Reshaping a minibinder against a YopX domain protein

The surface our binder covered was made mostly of beta strands, edged by loops and helices. It belonged to a YopX protein domain-containing protein from Bacillaceae, and the binder was a 75-residue miniprotein with three helices.

The target sequence: MANYESRMRTSYFNVKDEDAFLNEINELELDADIEKTDHGFILLGSDFTYGSQEQLDENGDYIGEKEVSVFTIIQNHLKEGEIVLVNSIGYEKMKYLHGTSFIITPKVVLSVCAEEAVKEKAVELGLLTKDQADNLECIL

The starting binder: VSVFVYRNENGDAPADFLDLLLAFVEEELRARGLSVDDPEDRKILRRIAQQVFHQPGVRNDDDLREAVRRVIRRQ

Co-folded model of the target and the binder:
Amino acid sequence: MANYESRMRTSYFNVKDEDAFLNEINELELDADIEKTDHGFILLGSDFTYGSQEQLDENGDYIGEKEVSVFTIIQNHLKEGEIVLVNSIGYEKMKYLHGTSFIITPKVVLSVCAEEAVKEKAVELGLLTKDQADNLECIL
Amino acid sequence: VSVFVYRNENGDAPADFLDLLLAFVEEELRARGLSVDDPEDRKILRRIAQQVFHQPGVRNDDDLREAVRRVIRRQ
Repeated sequence: MANYESRMRTSYFNVKDEDAFLNEINELELDADIEKTDHGFILLGSDFTYGSQEQLDENGDYIGEKEVSVFTIIQNHLKEGEIVLVNSIGYEKMKYLHGTSFIITPKVVLSVCAEEAVKEKAVELGLLTKDQADNLECIL
Repeated sequence: VSVFVYRNENGDAPADFLDLLLAFVEEELRARGLSVDDPEDRKILRRIAQQVFHQPGVRNDDDLREAVRRVIRRQ
């Protein structure tokens, strides 16, 4: 039993074909609101790295679920030169508090975990050794 | 810094890193005797996979497996 919660949102972004994007993304069960604004699309929610798609046989009977990467859908629909920032936090009361950010372009997805980034910077600056950083944790 | 890559084209880093993550989570849950077959159980799979993105030090498949195990042990 877990009380894990998350919040996730994108920057605004533009896609090549709005109807094609919406048709694909709206087929998913997704823990996000999808909004079209004057500045482009935005996704807002709790946990939308993956969406869920029902799998049906030829008679329309349920046979399972398929997890689909939302970042891949966004990536495939982005206009050339578009860049999307995604911010994500996760927490379980005060036991876990995490943050990760992503950059999505038409070709790549980058991910930066906040704890790893600050530890890497601290080692670079000589504030910690590698071994000290590897053994430093905020969780159990 | 953890970096993963999705491609519209062939020839770059594996396009299915997120699929690999899901596969490792499912594999580990099944090894522990947990079912992930119905829709409610698959929500747990996605929740665990989301938490793995917050794990530091993931550079390769072995690191990813260890991160998955760490998150699952914490549940």

All structures and effects here came from computer prediction, not measurement. At each step, a script made replacements in the parent, the best binder so far, and the variant was compared with that parent.

1. After Y6W+R74Y, the binder likely bound about as before. Its loop residue Y6 had no steady target contact, while R74, in helix 3, lay against the target's Y96. The variant could not be placed with confidence, so what the new rings touched remained unknown. The parent stayed.

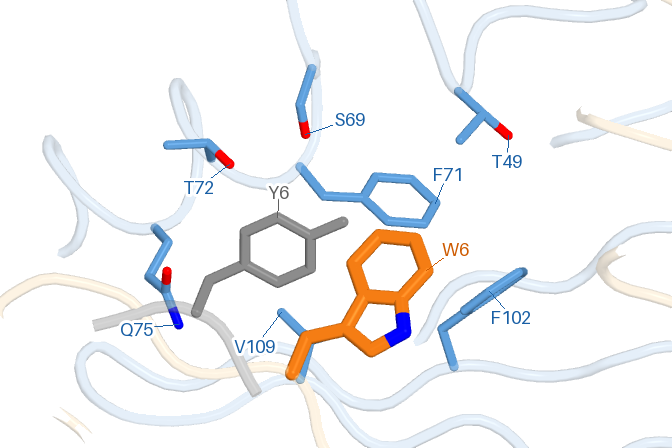
Y6W, overlaid on the parent's pose near target F71, Q75 and F102, with the old side chain gray, the new one orange and target residues blue. Dashes in these pictures mark polar contacts in a single prediction; a bond that most other predictions lack is treated as absent in the text.

2. For D16N+L22M, predicted affinity rose, and this became the parent. Loop position 16 lost its negative charge but had no steady contact in either form. In helix 1, methionine met the target's Y50 and E67 just as leucine had. Elsewhere, binder V5 gained packing on target Q75 and V109 and a backbone hydrogen bond with the latter, while binder L18 stopped packing on Y50. Less charge facing an acidic target may have helped, but neither replacement was tested alone.

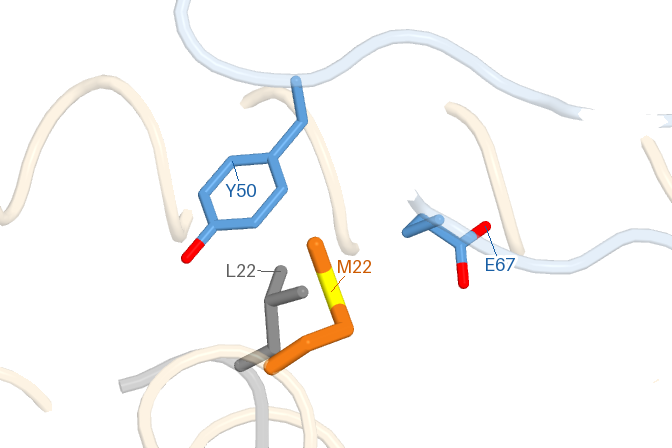
L22M beside target Y50 and E67.

3. So here was the deal with F53A+H54L: it was predicted to bind far worse, and was dropped. In helix 2, F53 had rested on the target's T49, Y50, F71 and F102. H54 had lain against target S88, H98 and T100, hydrogen bonding to the threonine. No reliable pose emerged, but alanine removes a large nonpolar ring and leucine's side chain cannot hydrogen bond, so either loss could have mattered.

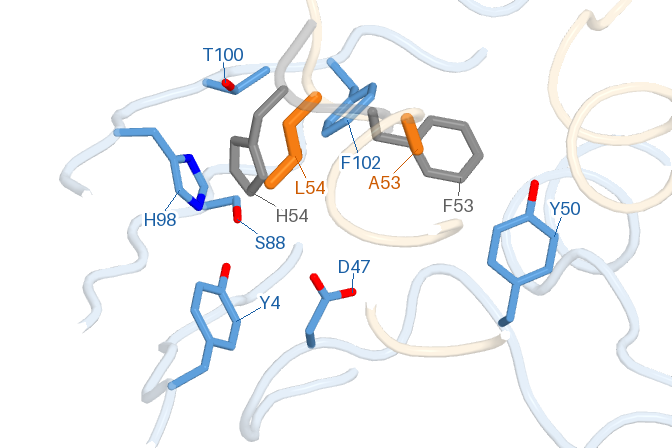
F53A+H54L with target Y50, S88, H98, T100 and F102.

4. The predicted outcome for V3N+R47Y was a gain of affinity, and both were carried forward. Loop position 3 only grazed the target before and after. In helix 2, R47 had just brushed the target's M1, whereas tyrosine settled against M1 and Y4, plausible partners for an aromatic ring. The pose also shifted: binder L18 gained target T49, Y50 and F71, while the binder's first two residues lost some contacts. The benefit could have come from several places.

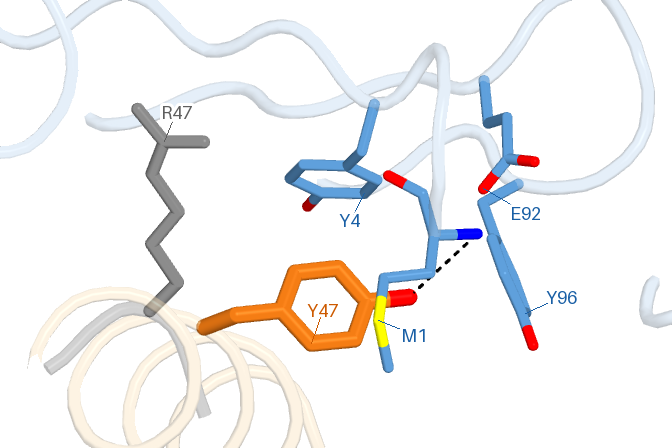
R47Y with target M1, Y4, E92 and Y96.

5. My guess, from the prediction, was that Y47I+Q75V greatly weakened binding, so the parent stood. Isoleucine still touched the target's M1 and Y4, and the binder's last residue, previously without a steady partner, now reached M1 as valine. Those contacts did not explain the drop. Perhaps a branched side chain fitted less well than a flat ring, though Q75V could also have been responsible.

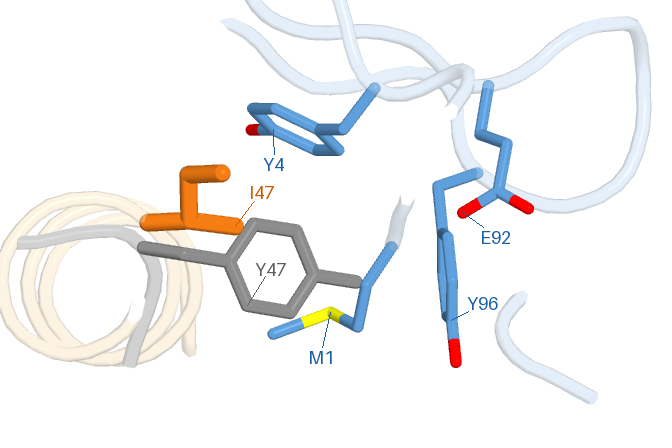
Y47I with target M1, Y4, E92 and Y96.

6. Q50A+Q51M appeared beneficial to predicted binding and gave the next parent. Both sat in helix 2. Alanine at 50 gave up glutamine's hydrogen bonds to target S6 and D47 but still touched target Y4. Methionine at 51 extended that position's reach from Y4 alone to target Y96 and H98. A flexible, nonpolar chain suits such a cluster of rings, which may have outweighed the lost bonds. Binder P56 also picked up target E115.

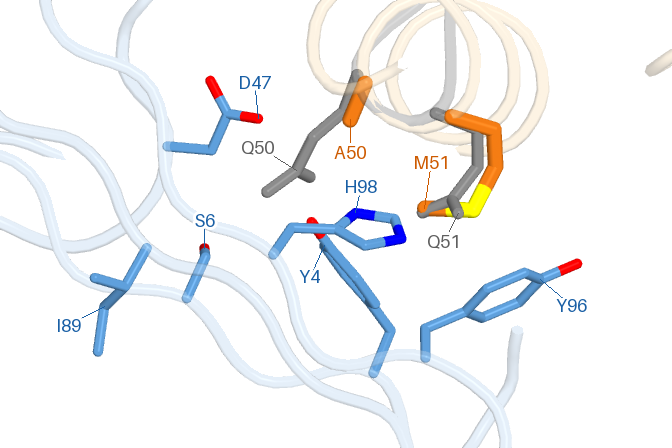
Q50A+Q51M with target Y4, S6, D47, Y96 and H98.

7. After L18F+L21F, the binder likely bound much more loosely, and neither was kept. In helix 1, F18 retained leucine's contacts with target Y50 and F71 and added T49, S69 and V109. F21 leaned on Y50, which leucine had scarcely reached. However, binder N16 lost a hydrogen bond to target Q75, and contacts at the binder's N terminus rearranged. The larger rings may have disturbed the helix's seating; touching more did not mean fitting better.

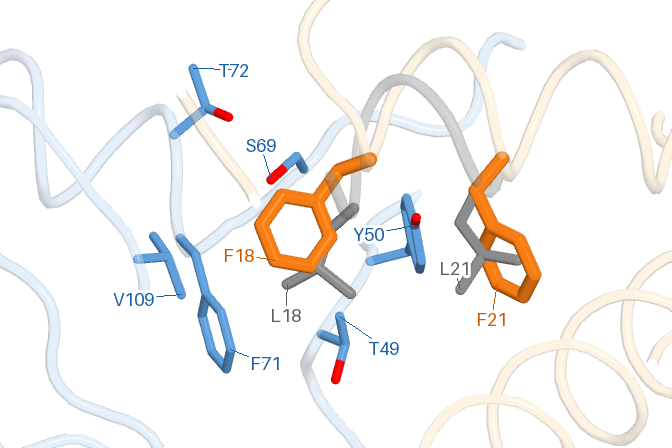
L18F+L21F with target T49, Y50, S69, F71 and V109.

8. For V5R+A49Q+P56F, predicted affinity fell sharply, leaving the parent in place. Loop residue V5 had packed on target V108; arginine instead brought a positive charge near target K130, a likely repulsion. Position 49 in helix 2 still met target Y50. In the following loop, P56 had nestled against target C113, E115 and E116, but phenylalanine kept only E116 and reached K119, A133 and D134. The whole pose moved, so blame was hard to assign.

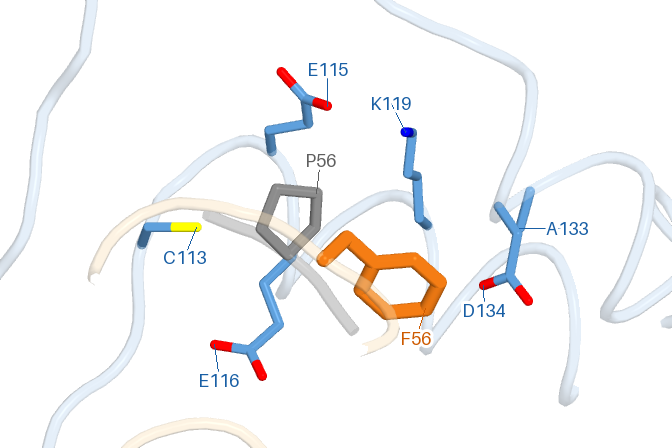
P56F with target C113, E115, E116, K119, A133 and D134.

9. With R46I+Y47A, the deal was much worse predicted binding, and we kept the parent. Binder R46 had packed on target Y50, hydrogen bonded to S52 and formed a salt bridge with E67. Binder Y47, besides its packing, by now hydrogen bonded to target E92 and the backbone of M1. The variant's placement was uncertain, but neither new side chain could supply those polar bonds.

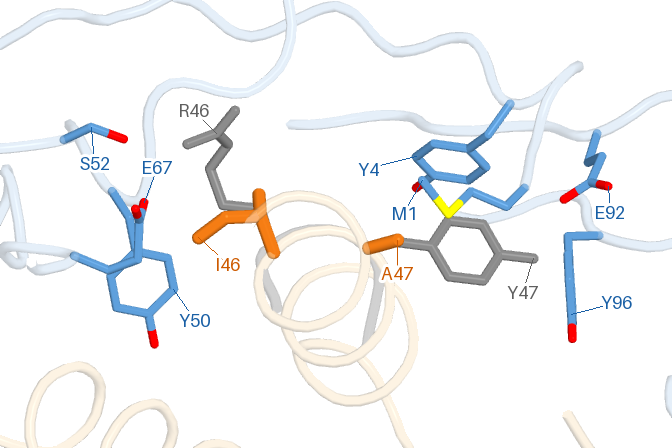
R46I+Y47A, overlaid on the parent's pose, with target M1, Y4, Y50, S52, E67 and E92.

10. V1I+P39E+Y47P brought a large predicted loss of affinity and was discarded. Binder V1 had packed on and bonded to target S111, whereas isoleucine only skimmed the surface. In helix 2, P39 had touched target E65; glutamate, carrying the same charge as E65, found no steady partner. Proline at 47 kept target M1 and Y4 but lost tyrosine's hydrogen bonds. Proline can also distort a helix, which might explain why binder R42 and R46 stopped packing on target E67.

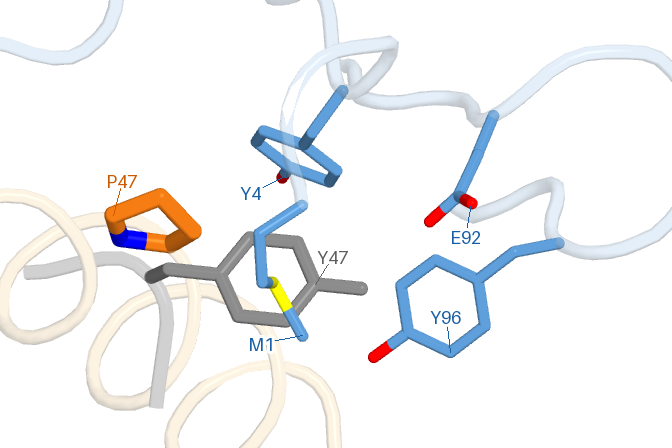
Y47P with target M1, Y4, E92 and Y96.

11. My reading of the prediction was that M22L+P39D weakened binding severely, so it too was set aside. Binder M22 had contacted target Y50 and E67, and P39 had contacted E65. There was no dependable new pose to inspect. Leucine at 22 had made the same contacts in the starting design, so suspicion leaned toward another acid placed near E65, although nothing isolated it.

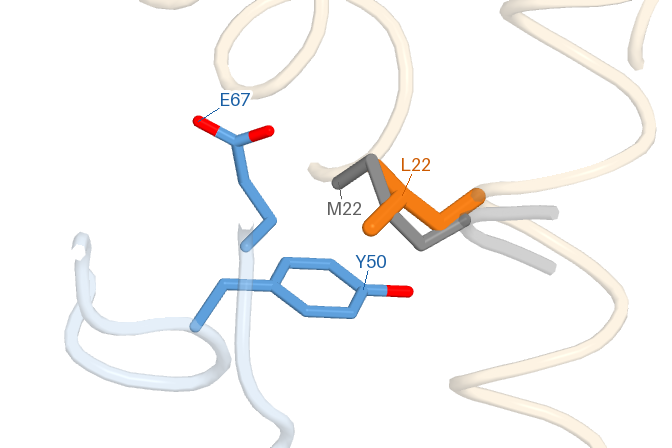
M22L beside target Y50 and E67.

12. L21R+L45F appeared highly detrimental to predicted binding, and the parent remained. Position 21 in helix 1 hardly reached target Y50 in either form, and position 45 in helix 2 lost its faint contact with target E67. The binder's N terminus rearranged, with F4 gaining contacts as V1 and S2 lost theirs. With so little target contact, the leucines may have mattered mainly for packing the binder's own helices.

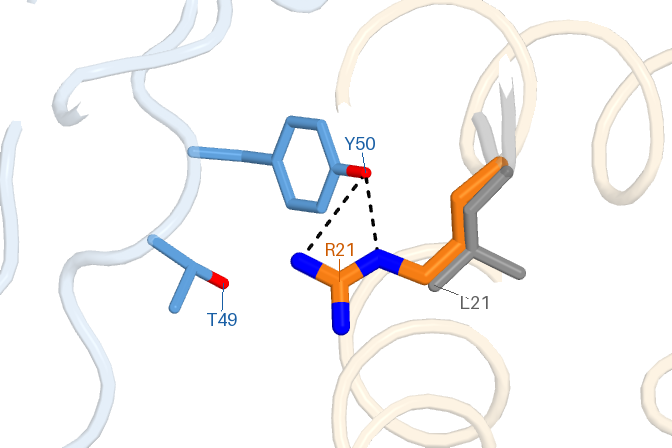
L21R near target T49 and Y50.

13. After F17P+M51Q, the binder likely bound far more loosely, and both were rejected. F17, in helix 1, had covered target F102, V109 and S111, while proline held no steady contact. Glutamine at 51 kept target Y4 but let go of Y96 and H98, mirroring step 6. Each replacement removed nonpolar packing, and either could have contributed.

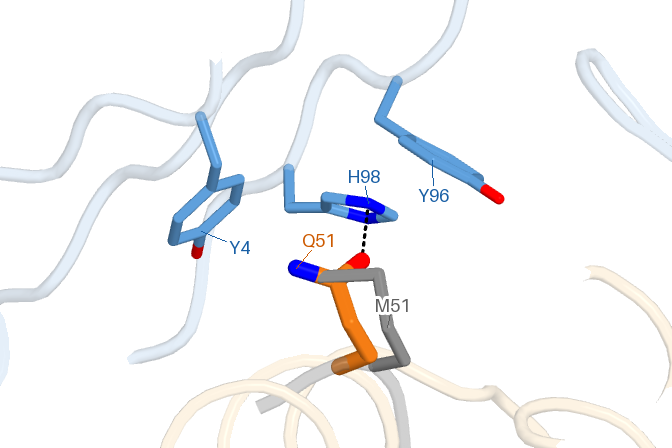
M51Q with target Y4, Y96 and H98.

14. For D19E+P56A, predicted affinity dropped steeply, so the parent was unchanged. D19, in helix 1, had hydrogen bonded to target T72, and P56 had fitted against target C113, E115 and E116. The model could not settle on a pose. A longer acid might have overshot T72, while alanine offers less surface and less loop rigidity than proline.

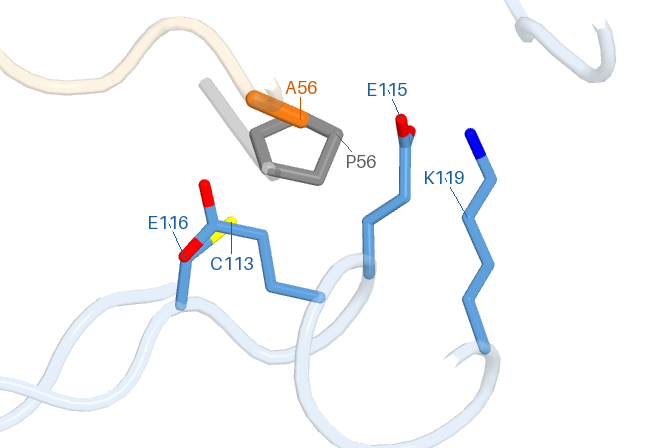
P56A with target C113, E115, E116 and K119.

15. Here was the deal with D38Y+P56A: it was expected to bind far worse, and was not retained. Loop residue D38 had no steady target contact to lose, while P56 was again taken from its site by target C113, E115 and E116. The new pose was uncertain. Two poor variants sharing P56A pointed toward the proline, although it was never replaced alone.

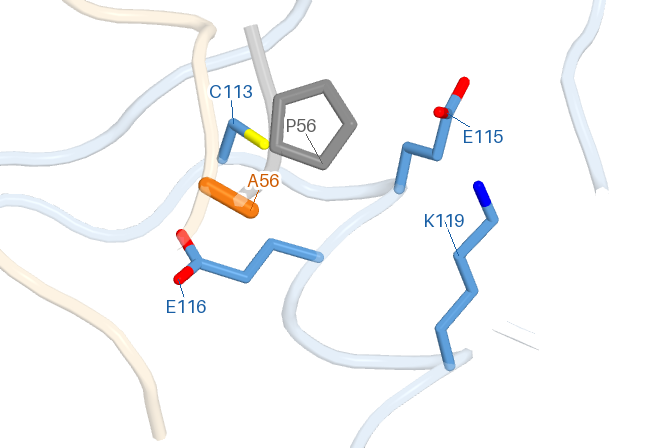
P56A with target C113, E115, E116 and K119.

16. The predicted result of E26I+D38N+I44V was a gain of affinity, making it the parent. The replaced positions changed little: 26 in helix 1 still grazed target E67, 38 had no steady partner, and 44 in helix 2 still touched target M1. But binder V36 now packed on target E65 and E67, and binder D37 bonded to the E65 backbone, while binder V1 and F17 lost some contacts. Removing two negative charges may have let this loop approach the acidic strand.

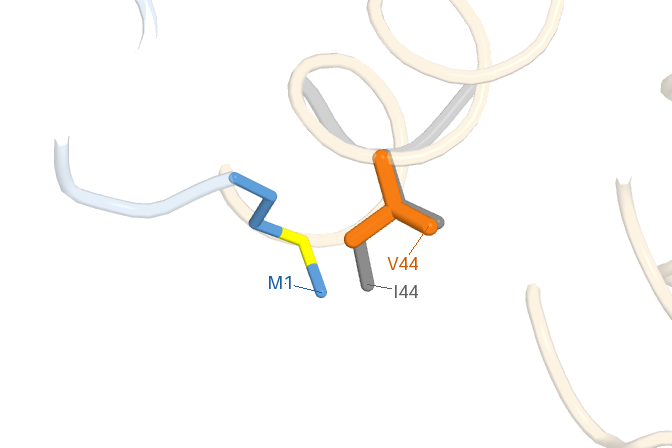
I44V beside target M1.

17. My guess from the model was that N16R+H54R weakened binding greatly, and the parent held. Binder N16 had by now been hydrogen bonding to target T72 and Q75 and touching V109; arginine kept none of this. At 54, arginine lost histidine's bond to target T100 and its contacts with S88 and G99, lying instead along Y96, H98 and C113. Both sites seemed to prefer compact polar groups, so adding positive charge was no general recipe.

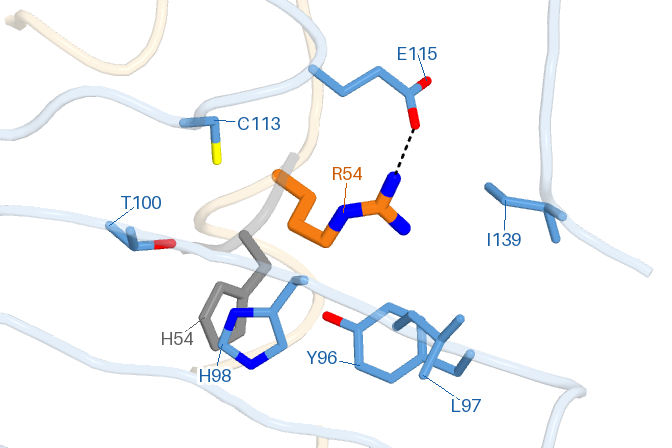
H54R with target Y96, H98, T100 and C113.

The best design overall came from step 16 and carried V3N+D16N+L22M+E26I+D38N+I44V+R47Y+Q50A+Q51M. It was predicted to bind far better than the start, with a confidently modelled interface.

Its sequence: VSNFVYRNENGDAPANFLDLLMAFVIEELRARGLSVDNPEDRKVLRYIAAMVFHQPGVRNDDDLREAVRRVIRRQ

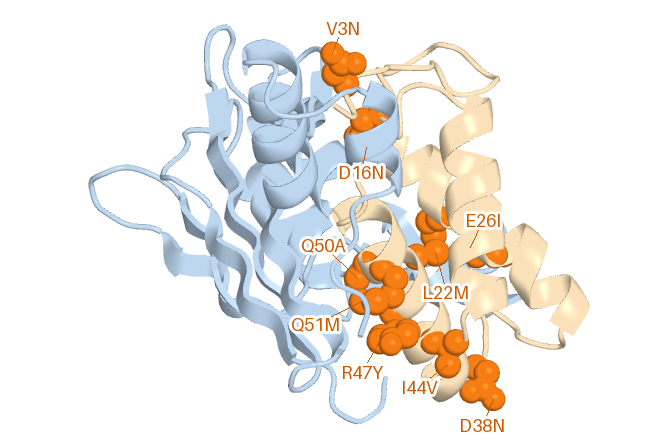
The final complex, with the target pale blue, the binder pale orange and side chains that differ from the start as orange spheres.

So what did this target want? Replacements always came in groups, so these preferences were inferences. The predictions favored moderately sized nonpolar binder side chains around target Y50: L18, M22 and A49. They favored aromatic rings at binder 17 and 53, the latter on target F102, along with tyrosine at 47 against target M1 and Y4, and methionine at 51 among target Y4, Y96 and H98. Binder V5 suited target V108, and P56 suited the site by target C113.

For polar contacts, the predictions favored compact partners: binder N16 and D19 for target T72, and H54 for target T100. They favored binder arginines at 42 and 46 opposite target E67, with fewer acids nearby. Things to avoid were an acid at binder 39 facing target E65, a positive charge near target K130, long arginines at 16 and 54, new prolines in helices, and extra bulk at 18, 21 and 45.